# Reading a minibinder interface, one swap at a time

The target is a DUF559 domain-containing protein from Micrococcales: MSVPDALARMLSCRGPVDAIVAIDSALAGRLVTVEEIAARVRGPRQVGARLALRQADARSQSPIETVARLALMQAGLRVEPGVRIAGVGWVDLVVEGRVVVELDGFAYHSGRAEYREDRRRDRELVRQGYLVLRFTYEDVMRSPSMVVRAVQAVLTAQG

The starting design is an 82-residue minibinder: QELSFEEELRQLIEQLEEIEGVTPELVPDDDGDLFLTIFLSRDDDDDDDDSSFIFYFDDDLEDSPEARRQLRIIRAVLPFLR

The predicted pose of the binder on its target:
């Protein structure tokens, strides 16, 4: 019926990832507040729903961003979605303050203007000390563990 | 005998080229700095949308602490790619 009622039901009846994808989108669109959803998952059998709701973040503006963020968080990594970096603009995720993860990664053969702007952004990120990884929709949705392993490998080398 | 920075980078790129489904590309940008992108290919019919790891070096490939950090990261990523 209401948006908060529907989202709370998803937290209880669906896998937590699907529910959090929907919740992140609704929060980003300002259709609901976390408090409105939380009010509907207070029961003793809803501890899992309340824990899942804590992982919601309005700064993840697409399903791929939410899926990648949750996989990285589940691996114990600190993840900040929707970060503005001076000289660069908005990046999708920053992991452990050091790794920029861009999702829907720029294809080499995309339009020239998009290609050159992506290279300019990547150069500036690296100059500021970030490590940059790009992942396609398919890689994230089919193998979130691959995203985690790649980020972990890069972080281990960083020390 | 210690490898120079440029020799070590070349050896890493050669190792990357040997890995199935991995395509390293080292190209200059508009300012002449070198942009190493390591593409991860899934299928031959989708070469326009690959995941990638991005590394950046100054155009003169100076042996600097920043350049050596990039090499350490590439070296650490190699086992993951294999």
């Amino acid at each position: 019926m209401s948006v908060p009622d529907a989202l709370a039901r998803m937290l209880s009846c669906r896998g937590p990832v699907d529910a959090i994808v929907a919740i992140d989108s609704a929060l980003a669109g300002r259709l609901v507040t976390v408090e409105e959803i939380a009010a509907r998952v207070r029961g003793p059998r809803q501890v899992g729903a309340r824990l899942a709701l804590r992982q919601a973040d309005a700064r993840s503006q697409s399903p791929i961003e939410t899926v990648a963020r949750l996989a990285l968080m589940q691996a114990g990594l600190r993840v900040e979605p929707g970060v503005r970096i001076a000289g660069v603009g908005w990046v999708d995720l920053v992991v452990e303050g050091r790794v920029v993860v861009e999702l829907d990664g720029f294809a080499y053969h995309s339009g020239r203007a998009e290609y050159r702007e992506d290279r300019r952004r990547d150069r500036e990120l690296v100059r500021q000390g970030y490590l940059v990884l790009r992942f396609t929709y398919e890689d994230v949705m089919r193998s979130p563990s691959m995203v985690v392993r790649a980020v972990q490998a890069v972080l281990t080398a960083q020390g | 005998q210690e490898l120079s920075f440029e020799e070590e980078l070349r050896q890493l790129i050669e190792q990357l080229e040997e890995i199935e489904g991995v395509t390293p590309e080292l190209v200059p940008d508009d300012d002449g700095d070198l942009f190493l992108t390591i593409f991860l290919s899934r299928d031959d019919d989708d070469d326009d949308d690959d995941s990638s790891f991005i590394f950046y070096f100054d155009d003169d490939l100076e042996d600097s602490p920043e350049a050596r950090r990039q090499l350490r990261i590439i070296r650490a990523v190699l086992p993951f790619l294999r």

The site centers on a target strand, Leu131 to Phe135, which pairs with the binder's third strand. On one side lies a helix bearing the target's Arg119, Arg123 and Arg127; on the other, a helix bearing its Ala150, Val154 and Ala157.

All structures and binding effects here are computed rather than measured. Each mutant carries one swap in the binder and is compared with the working design, the best so far.

## 1. I73L

Does I73L give the target a stronger partner than the starting design?

Prediction: No, a weaker one. Ile73, in the binder's second helix, rests against the target's Leu131, Val154 and Ala157. Leucine loses Ala157, and the binder's Ala76 shifts from Ala157 to Ala153. Moving the side chain's branch point probably spoils the fit.

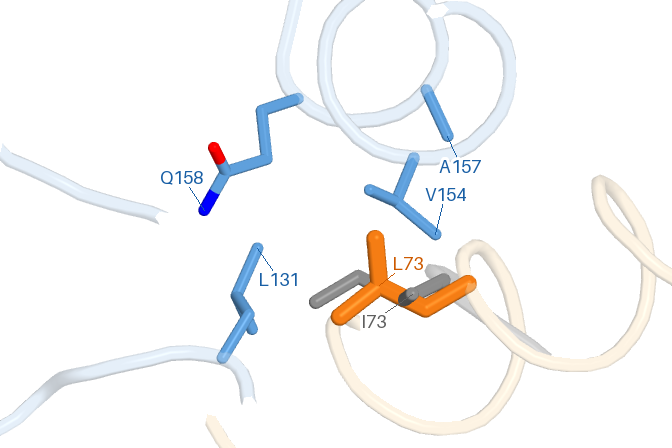
I73L near the target's Leu131, Val154, Ala157 and Gln158, with the old side chain gray, the new one orange and target residues blue. In every panel, a dashed line is a polar contact in that particular model; only those that persist from model to model count as bonds in the text.

## 2. S52T

Is S52T a gain-of-affinity swap?

Prediction: No, it reduces affinity. Serine and threonine at this third-strand position make the same backbone hydrogen bond with the target's Arg134, so the contacts do not explain the loss.

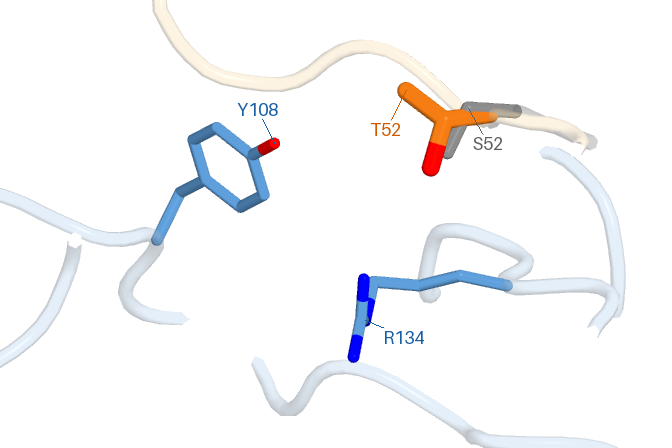
S52T with the target's Tyr108 and Arg134.

## 3. D50T

Would D50T be a step backward?

Prediction: No, more like standing still. Either loop residue only grazes the target's Thr136, so the charge here seems to matter little.

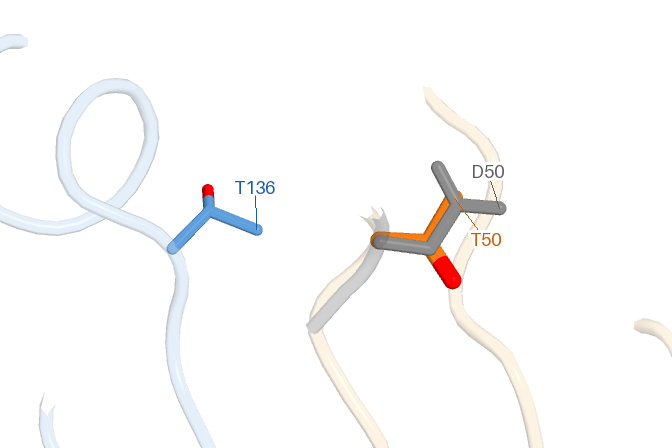
D50T beside the target's Thr136.

## 4. S51Q

Would the S51Q mutant bind more weakly or more strongly?

Prediction: Far more weakly, most likely. Ser51, in the loop before the third strand, sits against the target's Phe135 and hydrogen-bonds to its Asp139 and the backbone of Thr136. With glutamine, no reliable bound arrangement emerges. The longer side chain may simply not fit.

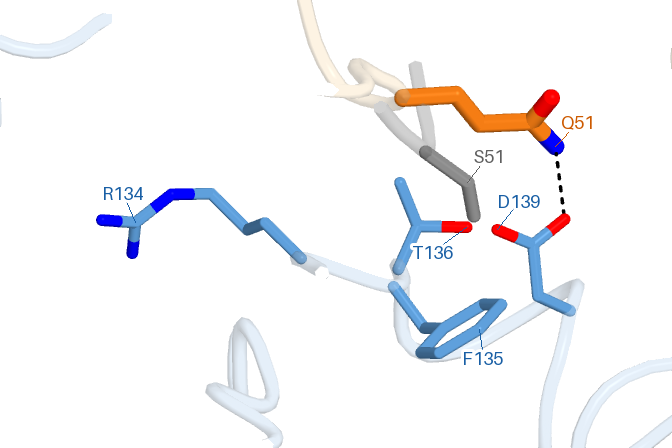
S51Q among the target's Arg134, Phe135, Thr136 and Asp139.

## 5. D30E

Does D30E compromise recognition of the target?

Prediction: No, recognition is essentially unaffected. Asp30, on the first strand, hardly reaches the target's Arg116, whereas the longer glutamate forms a salt bridge with it. Meanwhile, the binder's Phe53 loses contact with the target's Phe135. An added salt bridge need not bring a net gain.

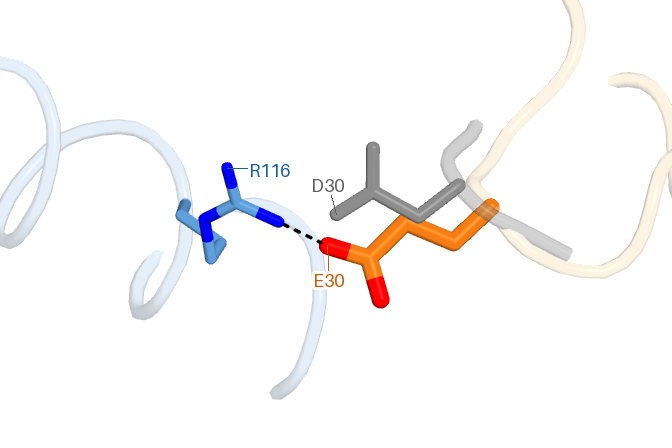
D30E with the target's Arg116.

## 6. D31A

Is the D31A mutant a stronger or a weaker candidate?

Prediction: Neither; it seems equivalent. Alanine gives up this loop's salt bridge and packing with the target's Arg123. The binder's Asp29 and Asp33 also pair with that arginine in the starting design, which may make Asp31 dispensable.

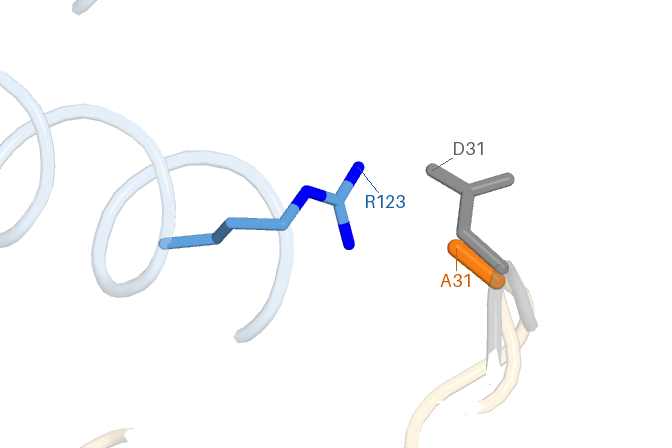
D31A with the target's Arg123.

## 7. Y56Q

Does Y56Q make a stronger partner for the target?

Prediction: No, a weaker one. On the third strand, Tyr56 lies against the target's Arg123 and Val126; glutamine keeps only Val126. The binder's Phe35 trades Arg119 and Asp122 for Val126, and salt bridges shift toward the target's Arg127. The broad ring probably helps seat this side of the interface.

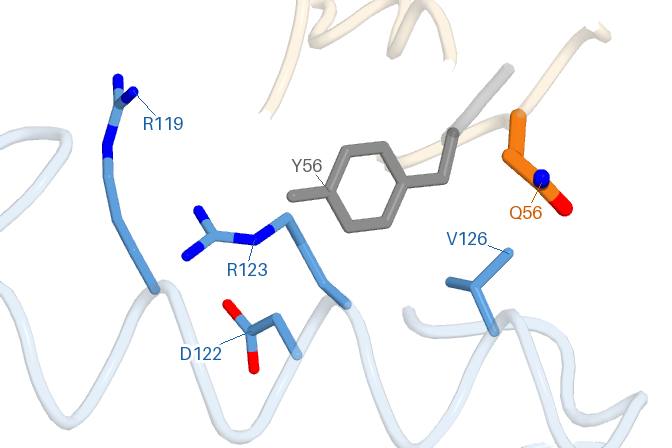
Y56Q near the target's Arg119, Asp122, Arg123 and Val126.

## 8. D48T

Does D48T raise affinity?

Prediction: No, affinity is about unchanged. Neither residue at this loop position holds a lasting contact with the target. A new touch between the binder's Ile73 and the target's Gln158 makes no evident difference.

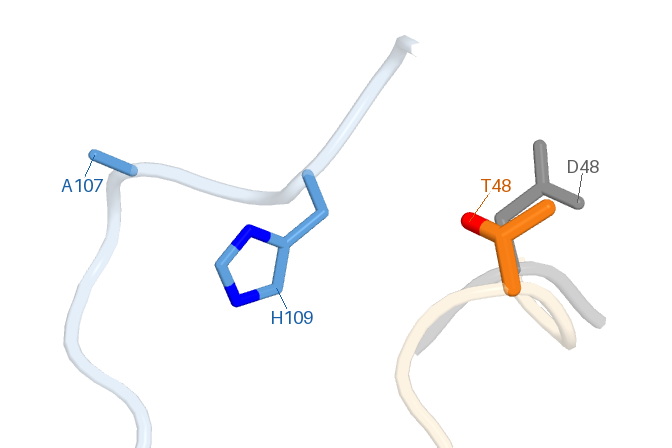
D48T near the target's Ala107 and His109.

## 9. D47E

Would D47E set the binder back?

Prediction: No, it stays about level. The swap keeps the charge, and neither loop residue steadily engages the target. Neighboring Asp48 gains a backbone hydrogen bond to the target's His109, without apparent benefit.

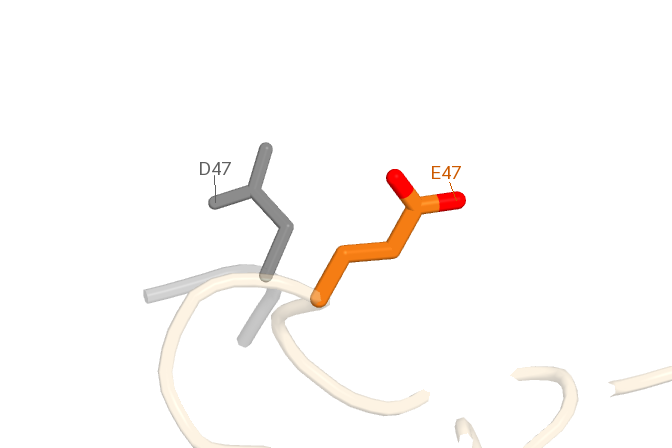
D47E, with no target residue close enough to be drawn.

## 10. I73V

Would the I73V mutant bind more weakly or more strongly?

Prediction: More strongly, most likely. Valine keeps isoleucine's contacts with the target's Leu131, Val154 and Ala157, while the binder's Phe53 exchanges Phe135 for Val154. Unlike leucine, valine branches at the beta carbon as isoleucine does, and its smaller size may let the surfaces settle together. This mutant becomes the working design.

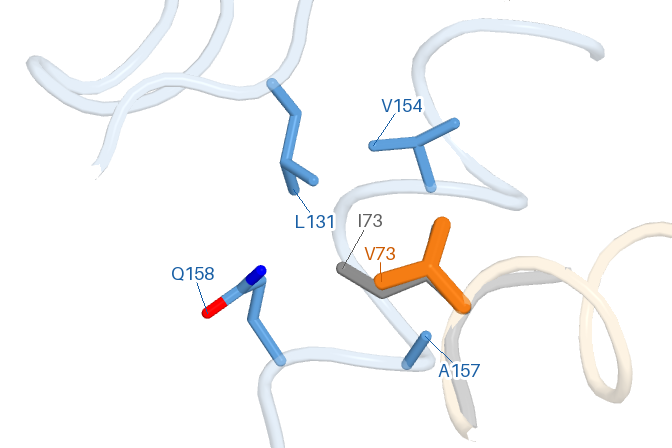
I73V near the target's Leu131, Val154, Ala157 and Gln158.

## 11. T37D

Does T37D compromise recognition?

Prediction: No, recognition improves. Thr37, on the second strand, hydrogen-bonds to the target's Arg119. Aspartate turns that contact into a salt bridge, plausibly helping because it offers a complementary charge to an arginine already within reach. T37D joins I73V in the working design.

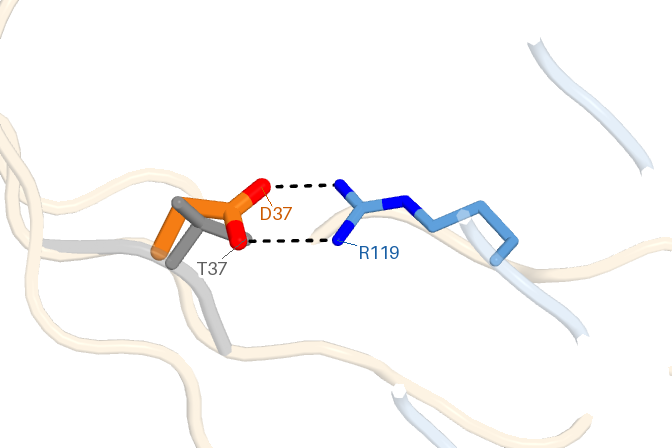
T37D with the target's Arg119.

## 12. S51N

Does S51N make a stronger or a weaker candidate?

Prediction: A far weaker one, it seems. Asparagine retains serine's contacts with the target's Phe135, Thr136 and Asp139 and adds packing against Asp139, although the binder's Arg69 loses touch with the target's Gly129. These changes hardly explain so large a drop. Taken with glutamine, the result suggests that there is little room beyond serine.

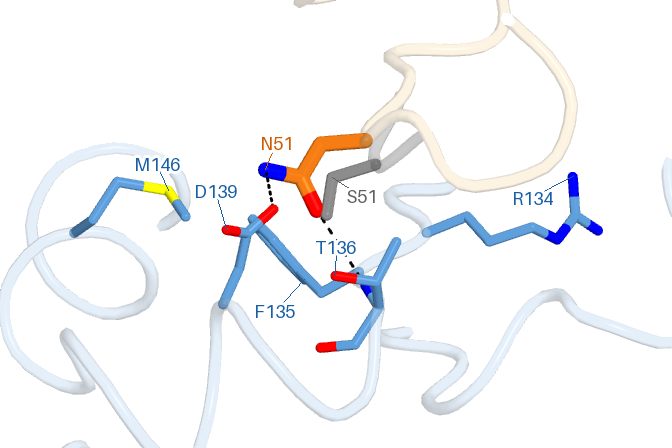
S51N among the target's Arg134, Phe135, Thr136, Asp139 and Met146.

## 13. D30N

Does D30N give the target a stronger partner than the working design?

Prediction: No, an equivalent one. In the current working design, Asp30 does form a salt bridge with the target's Arg116; neutral asparagine merely brushes it. As with glutamate, this pairing seems to count for little.

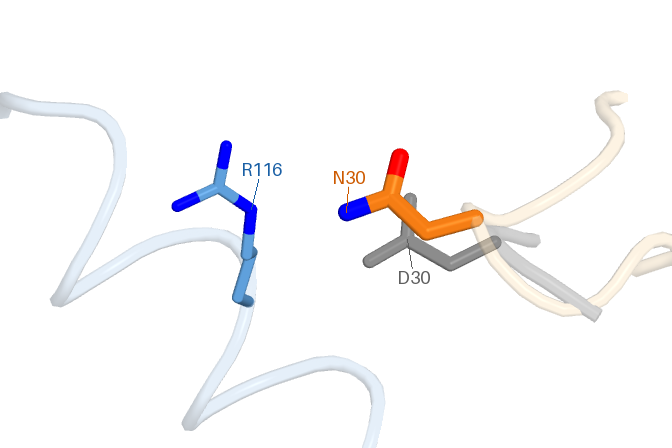
D30N with the target's Arg116.

## 14. F55Y

Is F55Y a swap that gains affinity?

Prediction: No, affinity falls. Phe55, on the third strand, presses against the target's Leu131. Tyrosine holds no steady target contact, and the binder's Arg69 again leaves Gly129. The added hydroxyl may be hard to accommodate beside this nonpolar patch.

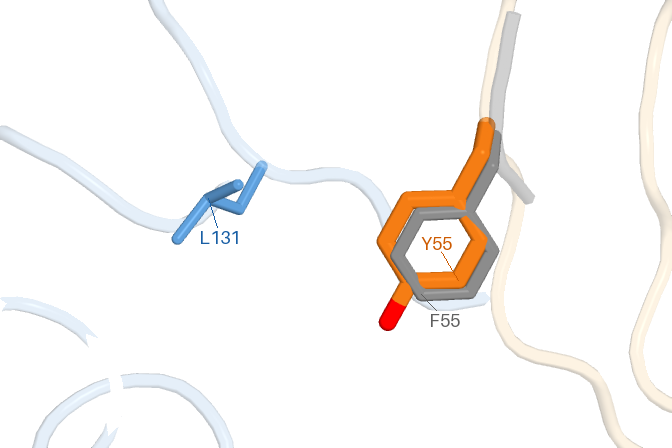
F55Y with the target's Leu131.

## 15. F35V

Would F35V be a step backward?

Prediction: Yes, binding worsens greatly. From the second strand, Phe35 covers the target's Arg119, Asp122 and Arg123, while valine scarcely reaches Arg119. Charged side chains have nonpolar stems too, and a large ring probably buries them in a way valine cannot.

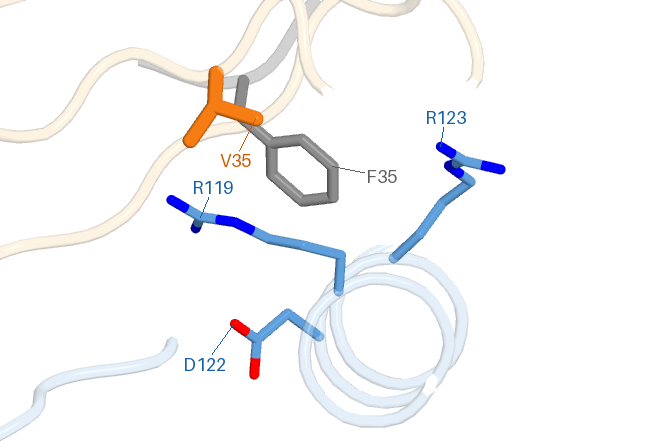
F35V near the target's Arg119, Asp122 and Arg123.

## 16. S52Q

Would the S52Q mutant bind more weakly or more strongly?

Prediction: More strongly, most likely. Glutamine makes the same backbone hydrogen bond with the target's Arg134 as serine and threonine, so the contacts again leave the outcome unexplained. Perhaps this spot accepts length better than branching near the backbone. S52Q is carried into the working design.

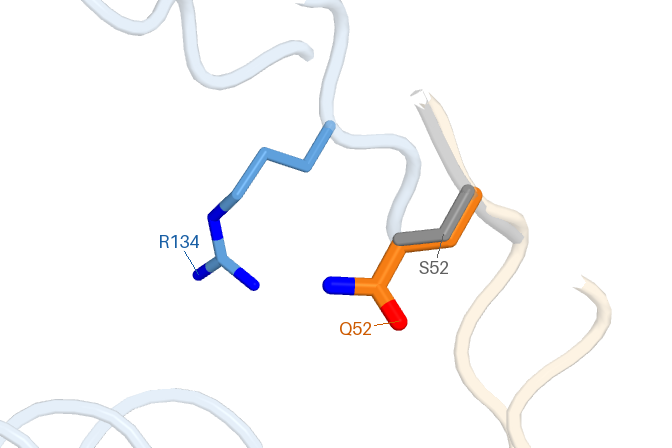
S52Q with the target's Arg134.

## 17. I54S

Does I54S compromise recognition?

Prediction: Yes, severely. Ile54, on the third strand, nestles against the target's Asp122 and Val132. Serine keeps the backbone hydrogen bonding with Val132 but loses both packing contacts. The binder's Arg42 also loses its salt bridge with Asp139, and its Val77 leaves the target's Ala153 and Val154. New contacts from the binder's Asp31 and Gln52 do not compensate. Strand pairing apparently needs nonpolar bulk to support it.

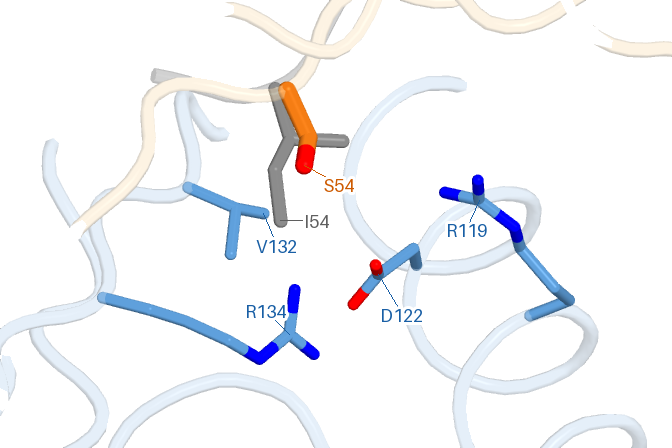
I54S among the target's Arg119, Asp122, Val132 and Arg134.

## The resulting design

The best design carries T37D/S52Q/I73V and is predicted to bind far better than the start, with a confidently modelled interface: QELSFEEELRQLIEQLEEIEGVTPELVPDDDGDLFLDIFLSRDDDDDDDDSQFIFYFDDDLEDSPEARRQLRVIRAVLPFLR

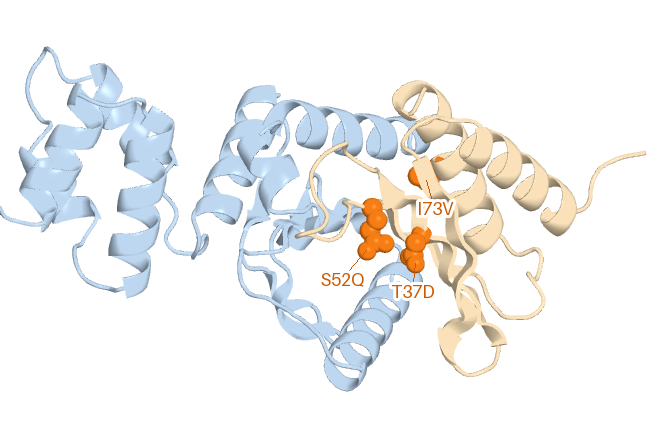
The final complex, with the target pale blue, the binder pale orange and side chains that differ from the start as orange spheres.

## What does this target want?

The predictions favor a binder strand paired with the target's Val132 and Arg134, with a small serine at binder position 51, glutamine at 52 and nonpolar isoleucine at 54. Against the target's arginine-rich helix, they favor aromatic rings at binder positions 35 and 56, plus an aspartate at 37 facing Arg119. The nonpolar surface around the target's Leu131 and Val154 suits phenylalanine at 55 and compact valine at 73. The binder's Phe53, Val77 and Phe80 extend that packing in the model, though no swap tests them.

The predictions argue against enlarging Ser51, shrinking Phe35 or Ile54, and placing threonine at 52, tyrosine at 55, glutamine at 56 or leucine at 73. Binder positions 30, 31, 47, 48 and 50 tolerate the swaps tried, so a salt bridge is best judged by where it sits.